The target was the energy transducer TonB from Mucilaginibacter.

Target sequence: MMKRLILSTLFILSFSGIKAQSTSPVVSQSDSIYLQTDKAPEFVGGQKKLNRYLVKTLRYPAYAVEHNIQGTVVLQTIVEKDGSFTQLRIKTSASTDLNAEALRVIAQSPKWVPAQKDGKIVRAYHEIPVVFTLAN

Starting minibinder sequence: MKKKKRDQLVYFKDEEGNEFNYYREYDLETGTRYLIQITKDKNGNEKEKKFPIKDEESLEKALKEFGLSDD

Predicted complex (target, then binder):
């Protein structure tokens, strides 16, 4: 059952004053958000630290365990130059409870190492799948 | 109805081909939660380490045994 109270988290994205810039590249283009980068954003300390964080922090929601609810939640965010997240949102939904847990875990993560392109730190889109499976 | 449920937390394969799987297992009859590491070396030899988790101390002990200590 989907919760109506979650609706407000996406409200801010429609509120952004987006300026349309149609001119040649100038200083304002340095704030571009990249889809492809030479080095993707990554958790500080690499895979080992990410594994430790997930093992410590991820909790399968009790209702989902009881009702055998499984799925993959795909989050999308902008990873900023300082490693923080903006516009963190559900791209692929699994269920209300699984969505909330995925958001909680990723939102609570420490700042990430930002993406790089051509040797420079850049803002980049990043997709983070969070898989919820129950076995045996 | 199953007595235990095991959810996969993390899968990782290192440069040497060793595989690391981390699971949380819930014993629905006793309420006990476990952390489990299953490793498989490049030759296919498997090893399982399983620890009951009650508090931060037992969690850190398990993580240390898994090679995931904070140091």
């Amino acid at each position: 059952m989907m919760k109506r109270l979650i609706l407000s988290t996406l409200f801010i994205l429609s509120f952004s004053g987006i300026k349309a810039q149609s001119t040649s590249p100038v200083v304002s283009q340095s704030d571009s958000i990249y889809l492809q980068t030479d080095k993707a954003p990554e958790f500080v300390g690499g895979q080992k630290k990410l594994n430790r964080y997930l093992v410590k922090t991820l909790r399968y929601p009790a209702y989902a365990v009881e009702h055998n609810i499984q799925g993959t939640v795909v989050l999308q965010t902008i990873v900023e130059k300082d490693g923080s997240f903006t516009q963190l949102r559900i791209k692929t939904s699994a269920s209300t409870d699984l969505n909330a847990e995925a958001l909680r875990v990723i939102a609570q993560s420490p700042k990430w190492v930002p993406a790089q392109k051509d040797g420079k730190i850049v803002r980049a889109y990043h997709e983070i799948p969070v898989v919820f499976t129950l076995a045996n | 109805m199953k007595k235990k449920k095991r959810d996969q937390l993390v899968y990782f394969k290192d440069e040497e081909g060793n595989e690391f799987n981390y699971y949380r297992e819930y014993d629905l009859e006793t309420g006990t939660r476990y952390l489990i590491q299953i490793t498989k070396d490049k030759n296919g030899n498997e090893k399982e380490k399983k620890f009951p988790i009650k508090d931060e101390e037992s969690l850190e002990k398990a993580l240390k045994e898994f090679g995931l200590s904070d140091d």

None of these binders was made or assayed, and every structure and outcome described here is a computed prediction.

## Mutant 1: Q8K and L68I

Substituting Q8K and L68I in the starting binder lowered the predicted affinity. Binder L68, in the C-terminal loop, had rested against target K48, N51 and R52, with a backbone hydrogen bond to R52. Binder Q8, in strand 1, had only grazed target V131 and T133. The mutant could not be placed reliably on the target, so its contacts were unknown. The starting design remained the running best.

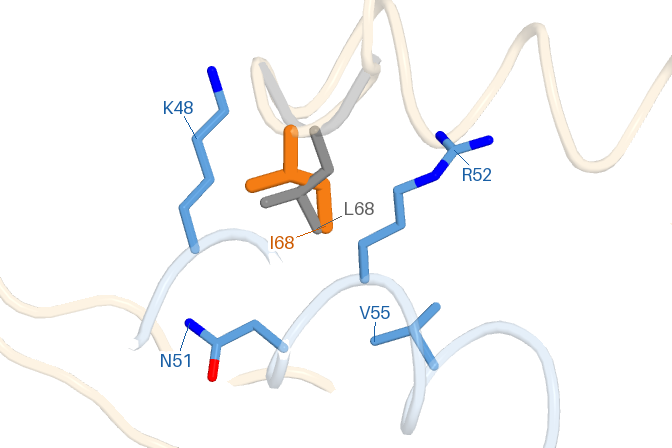
Binder L68I, overlaid on the earlier design's pose, with the old side chain in gray, the new one in orange and target K48, N51, R52 and V55 in blue. These views use one predicted model apiece and draw its polar contacts as dashes; the discussion ignores those that don't recur across predictions.

## Mutant 2: K4M and L9G

The calculation favored K4M with L9G, both in loops. Binder position 4 made no lasting target contact as either lysine or methionine. Binder L9 had leaned on target V55, whereas G9 just brushed target L58 and V131. Glycine may have given the turn between strands 1 and 2 more freedom to fit, but neither substitution was tried alone. Both were carried into the new running best.

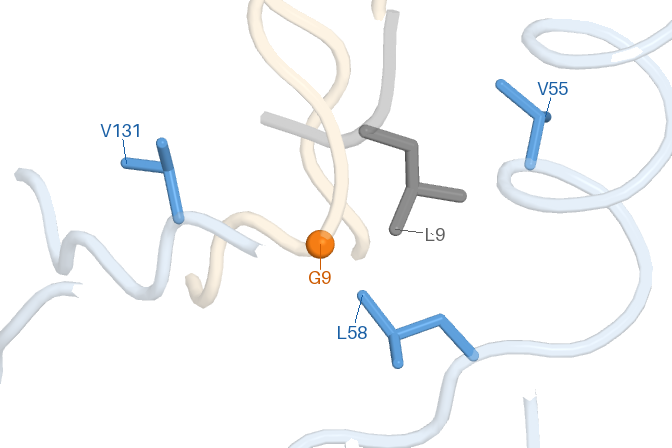
Binder L9G beside target V55, L58 and V131.

## Mutant 3: L63Q and L68M

L63Q with L68M had a strongly negative predicted effect, and neither was kept. Binder L63, on the helix, had covered target R52, V55 and K56, while binder L68 lay against target N51 and R52. No dependable pose emerged for the mutant. A polar glutamine may have been a poor partner for valine and the aliphatic stems of the basic residues, though the more flexible methionine could also have contributed.

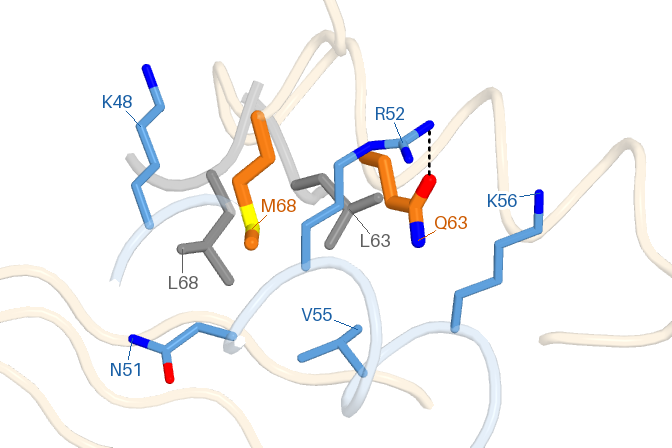
Binder L68M and L63Q with target K48, N51, R52, V55 and K56.

## Mutant 4: Q8S and K49L

Predicted affinity was much higher with binder substitutions Q8S and K49L. Binder S8 kept the backbone-to-backbone hydrogen bond that Q8 had made with target T133, but gave up the packing against it. Binder position 49, in strand 5, had no persistent target contact before or after. Elsewhere, binder V10 gained contact with target N51, and binder R24 a hydrogen bond to the backbone of target L58. These hinted at better seating, which could not be credited to either substitution alone. The mutant became the running best.

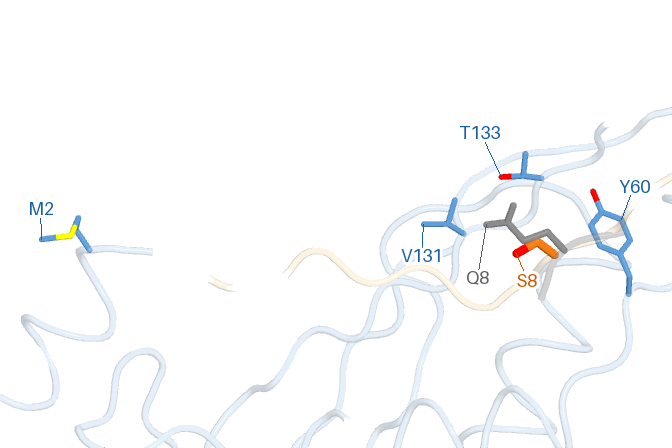
Binder Q8S with target M2, Y60, V131 and T133.

## Mutant 5: Y22L and S69Q

The pair Y22L and S69Q was strongly disfavored by the calculation and was dropped. In strand 3, binder L22 still touched target V55, as the tyrosine had. In the C-terminal loop, binder Q69 skimmed target K48, K49 and R52 just as the serine had. Losing the aromatic ring might have weakened the binder's own packing, but the interface contacts did not explain the result.

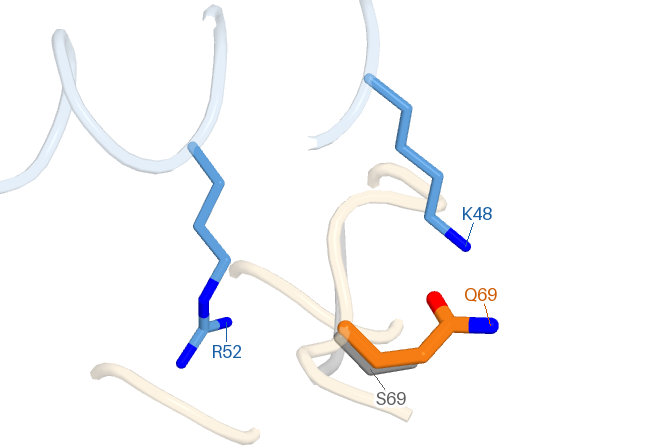
Binder S69Q near target K48 and R52.

## Mutant 6: K3T and R6E

With K3T and R6E, predicted affinity fell far below that of the running best, which was retained. Binder K3, in the N-terminal loop, had touched target N136. Binder R6, in strand 1, had lain against target A135 and paired with its backbone. Neither replacement held a contact, and the hydrogen bonds from binder S8 to target T133 and from binder R24 to target L58 also disappeared. Strand 1 appeared to have peeled away from the target's strand.

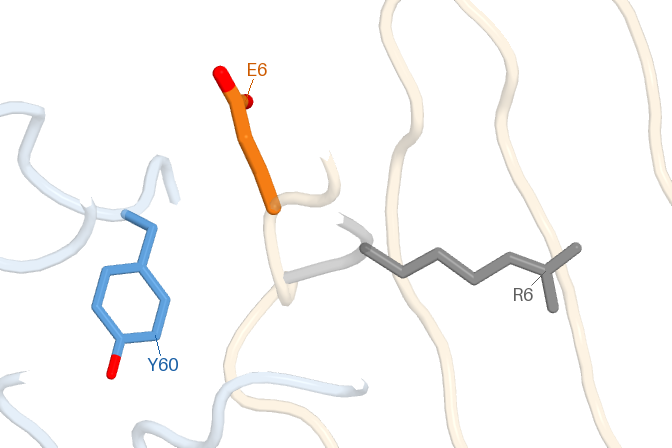
Binder R6E and target Y60, with the old binder overlaid on the new pose.

## Mutant 7: G9S and L68I

The predicted effect of G9S with L68I was large and negative, so the running best stood. Binder S9 made more contact than glycine had, meeting target L58 and hydrogen bonding to the backbone of target Y60. Binder I68 still touched target K48 and R52 and reached V55, but lost N51 and the backbone hydrogen bond to R52. Both mutants containing L68I had now been disfavored, suggesting that a β-branched side chain suited this loop poorly, although it was never isolated.

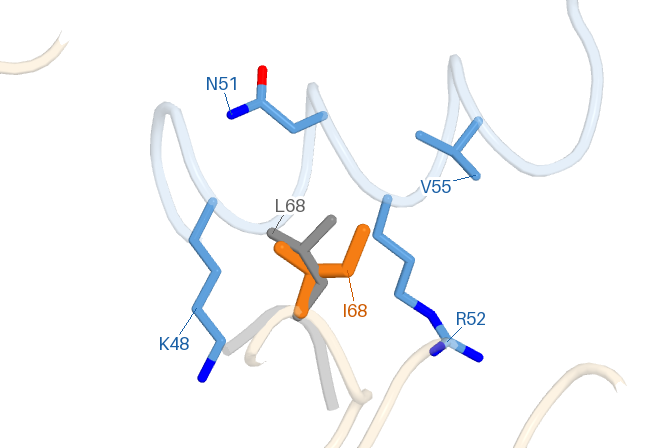
Binder L68I against target K48, N51, R52 and V55.

## Mutant 8: K5A and R24E

K5A and R24E together gave a much lower predicted affinity and were discarded. Binder K5, in the N-terminal loop, had hydrogen bonded to target N68 and the backbone of V65. Binder R24, in strand 3, had bonded to the backbone of target V55 and L58. Both replacements made only glancing contact, and binder R6 lost its pairing with target A135. Unlike arginine, glutamate cannot donate hydrogen bonds to backbone carbonyls, which plausibly accounted for part of the loss.

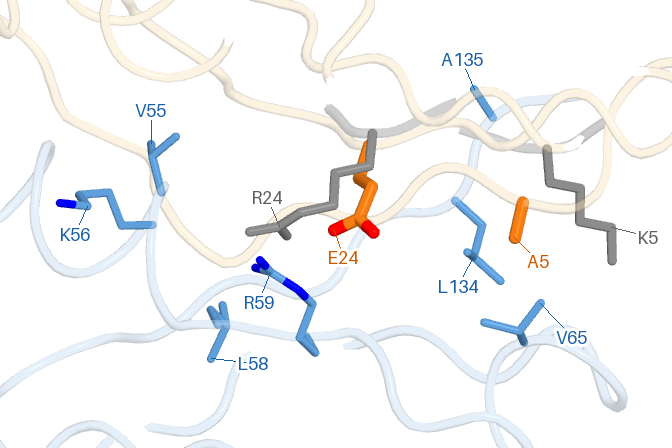
Binder R24E and K5A with target V55, K56, L58, R59, V65, L134 and A135.

## Mutant 9: R6L and Y22S

The calculation heavily disfavored R6L with Y22S, leaving the running best unchanged. Binder L6 lost both the packing and the backbone hydrogen bond with target A135, and binder S8 came unpaired from target T133. The small S22 of the binder hardly reached target V55, which the tyrosine had covered. Strand pairing had now vanished with both an acidic and a hydrophobic residue at position 6, so arginine may have helped hold that backbone in place.

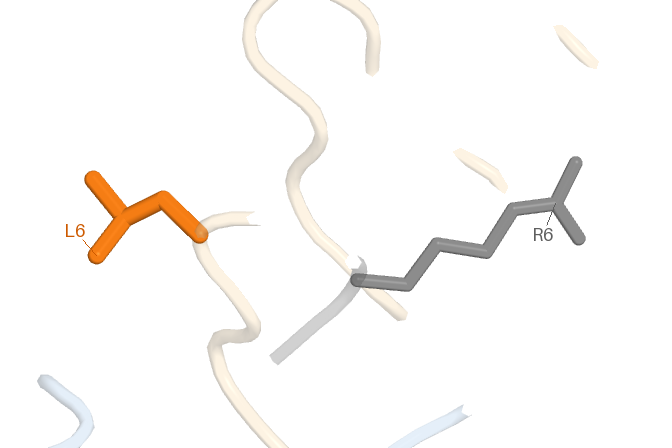
Binder R6L, with the old binder overlaid on the new pose and no target residue near enough to draw.

## Mutant 10: E60R and G67A

Combining E60R with G67A had a sharply negative predicted effect, and the pair was not kept. Binder E60, on the helix, had formed salt bridges with target R52 and K56, while binder loop residue G67 had only brushed target K48. The mutant's placement was too uncertain to assign contacts. Repulsion between the new arginine and the basic target helix was a likely cause, though alanine may also have strained the loop.

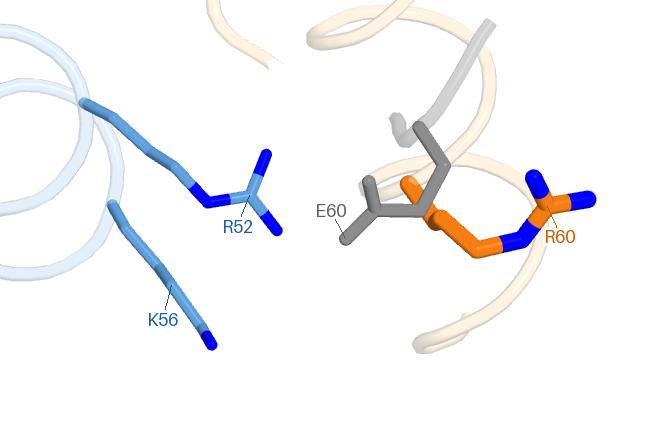
Binder E60R with target R52 and K56.

## Mutant 11: V10I and L63M

Predicted affinity dropped steeply with V10I and L63M, and the running best stayed. Binder V10, in strand 2, had nestled against target N51, L54 and V55, and isoleucine kept the last two but not N51. Binder M63 met target V55 and K56, as leucine had. Such modest contact changes did not readily explain the large effect, though side-chain shape may have mattered at these hydrophobic positions.

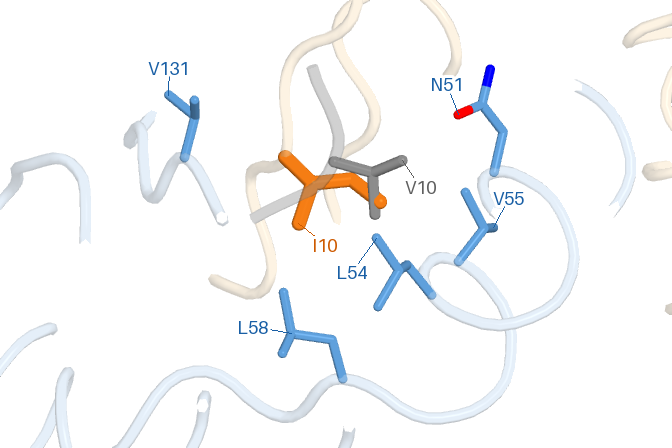
Binder V10I among target N51, L54, V55, L58 and V131.

## Mutant 12: L28K and T32I

For L28K with T32I, the predicted effect was positive. Neither binder position 28, in a loop, nor position 32, in strand 4, had a stable target contact before or after, so the interface offered no explanation. Lysine generally suits an exposed loop and isoleucine a β-strand, making a benefit to the binder's own fold possible. Both substitutions joined the running best.

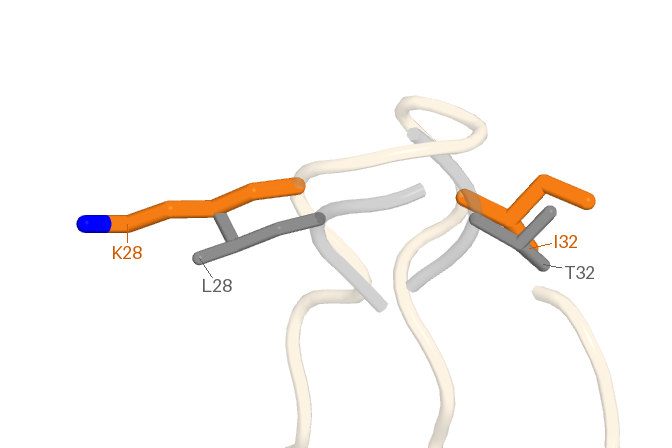
Binder L28K and T32I, with no target residue within drawing range.

## Mutant 13: K5Q and R24A

K5Q plus R24A was strongly disfavored by the calculation and was set aside. Binder Q5 touched target V65 but lacked the lysine's hydrogen bonds, and binder A24 could not replace the arginine's bonds to the backbone of target V55 and L58. The binder shifted on the target, and its R6 lost backbone pairing with target A135 while its L35 left target V55. As in mutant 8, positions 5 and 24 changed together, so their contributions could not be separated.

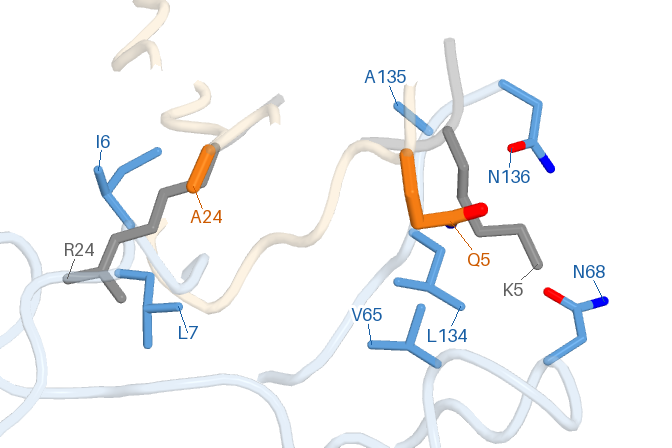
Binder K5Q and R24A with target I6, L7, V65, N68, L134, A135 and N136.

## Mutant 14: F12L and L68D

The mutant carrying F12L and L68D had a far lower predicted affinity and did not replace the running best. Binder F12, in strand 2, had rested on target Q47, and binder L68 on target K48, N51 and R52. The calculation found no trustworthy arrangement of the new complex. Although aspartate complemented the nearby positive charges, it probably could not replace leucine's nonpolar contact with those side chains. A contribution from F12L remained possible.

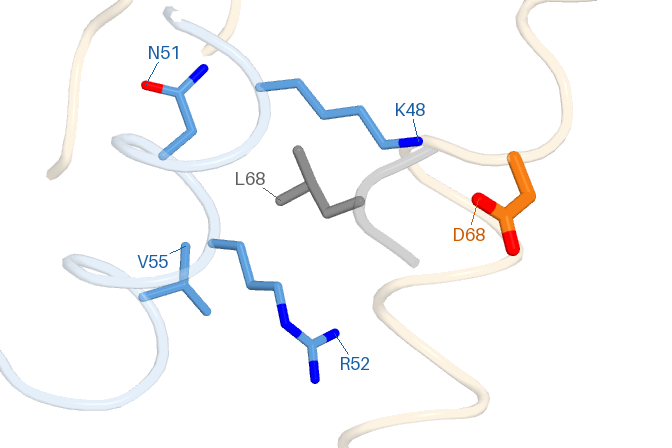
Binder L68D, overlaid on the earlier design's pose, with target K48, N51, R52 and V55.

## Mutant 15: F12Q and E60D

F12Q with E60D left predicted affinity essentially unchanged, and the running best was kept. Binder Q12 touched target Q47 as phenylalanine had. The shorter binder D60 held the salt bridge to target R52 but not the one to K56. Binder K5 lost its hydrogen bonds, while binder R6 gained contact with target N136 and binder L63 with target R52. Unless these changes offset one another, the ring at position 12, the longer acid at 60 and the K5 bonds were all dispensable.

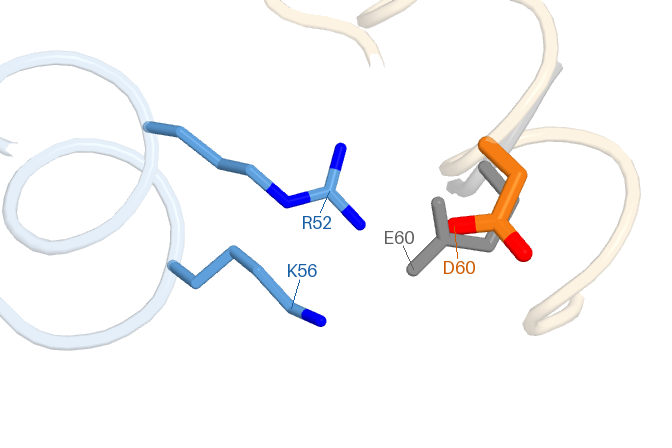
Binder E60D facing target R52 and K56.

## Mutant 16: V10I and L35M

V10I, this time with L35M, had a strongly negative predicted effect and was not carried forward. Binder I10 traded target N51 for L58 and added a backbone-to-backbone hydrogen bond with target V131. In strand 4, binder M35 kept leucine's contact with target V55, while binder F12 moved from target Q47 to N51. The contacts gave no clear cause, but both V10I mutants fared poorly, suggesting that valine fitted this site better.

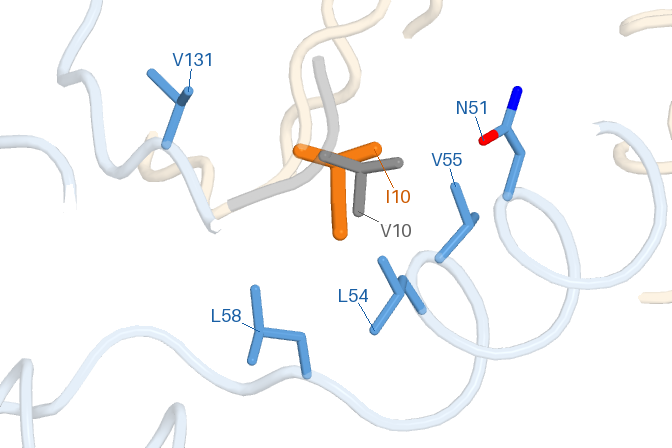
Binder V10I with target N51, L54, V55, L58 and V131.

## Mutant 17: K5E and F12I

The calculation disfavored K5E with F12I by a wide margin, and neither was retained. Binder E5 lost the lysine's hydrogen bonds to target V65 and N68, and binder I12 touched target N51 instead of Q47. Binder R6 and S8 came unpaired from the target's strand, and binder R24 sat near the like charge of target R59. Since mutant 15 had lost the K5 bonds at no net cost, this wider disruption seemed the likelier cause.

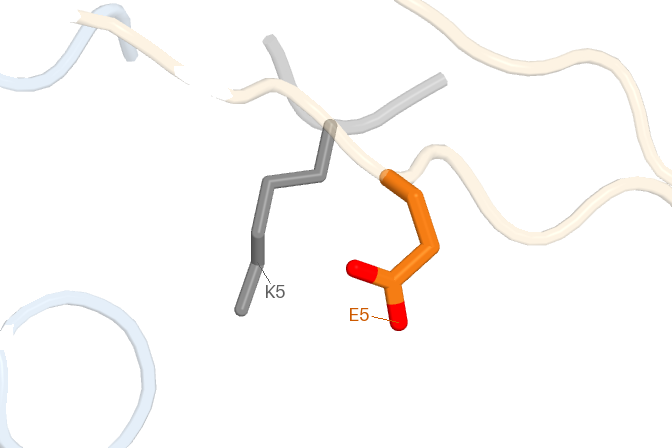
Binder K5E, with the old binder overlaid on the new pose and no target residue close enough to show.

## Mutant 18: S8F and E60W

Predicted affinity was much lower for S8F with E60W, so the running best remained. Binder F8 kept the backbone pairing with target T133 and added packing against target L58, V131 and T133. Binder W60 lay on target R52 and K56 without the glutamate's salt bridges, and binder E56 also lost its bridge to target K56. The added nonpolar contact apparently did not make up for the lost charge pairing, though bulk at position 8 may have carried its own cost.

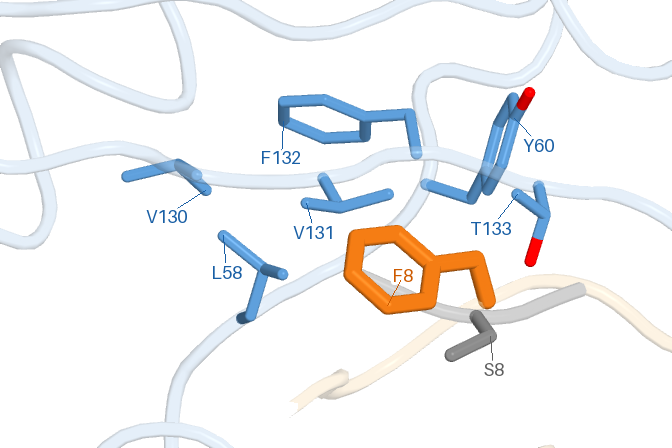
Binder S8F with target L58, Y60, V130, V131, F132 and T133.

## The overall best design

Mutant 12 was the overall best, with a much higher predicted affinity than the starting design. It carried K4M, Q8S, L9G, L28K, T32I and K49L.

Final sequence: MKKMKRDSGVYFKDEEGNEFNYYREYDKETGIRYLIQITKDKNGNEKELKFPIKDEESLEKALKEFGLSDD

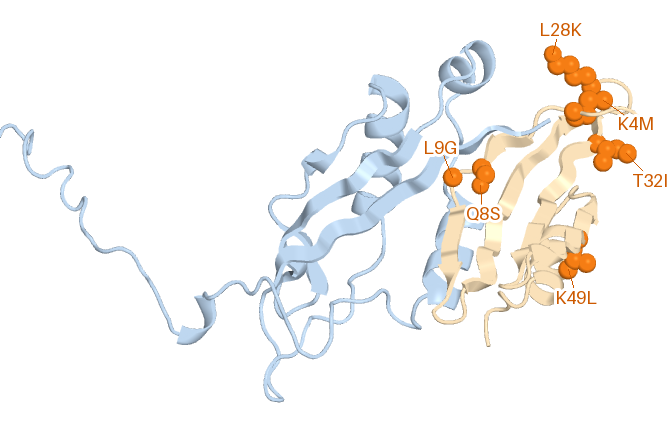
The whole final complex, with the target in pale blue, the binder in pale orange and side chains that differ from the start as orange spheres.

## What the predictions favored against TonB

The final interface was modelled with confidence and centred on a basic target helix with a hydrophobic patch. Binder V10, Y22, L35 and L63 surrounded target V55, and binder L68 lay across target K48, N51 and R52. The predictions favored keeping valine at 10, tyrosine at 22 and the leucines, since even mutants with conservative replacements were disfavored. Binder E56, E60 and D70 supplied acidic partners for target K49, R52 and K56. Aspartate was tolerated at binder position 60, whereas mutants with arginine or tryptophan there were disfavored.

Backbone recognition also appeared important. Binder R6 and S8 paired with target A135 and T133, binder R24 donated hydrogen bonds to the backbone of target V55 and L58, and binder K5 reached target V65 and N68. The favored designs kept basic residues at 5, 6 and 24 and acquired small ones at 8 and 9.

Because substitutions always came in pairs, these preferences were inferences. Overall, the predictions argued against disturbing the strand pairing, reshaping the hydrophobic cluster, replacing binder L68 or removing the acid at position 60. They favored preserving those features, with every gain coming from pairs that trimmed position 8 or 9 or changed residues with no lasting target contact.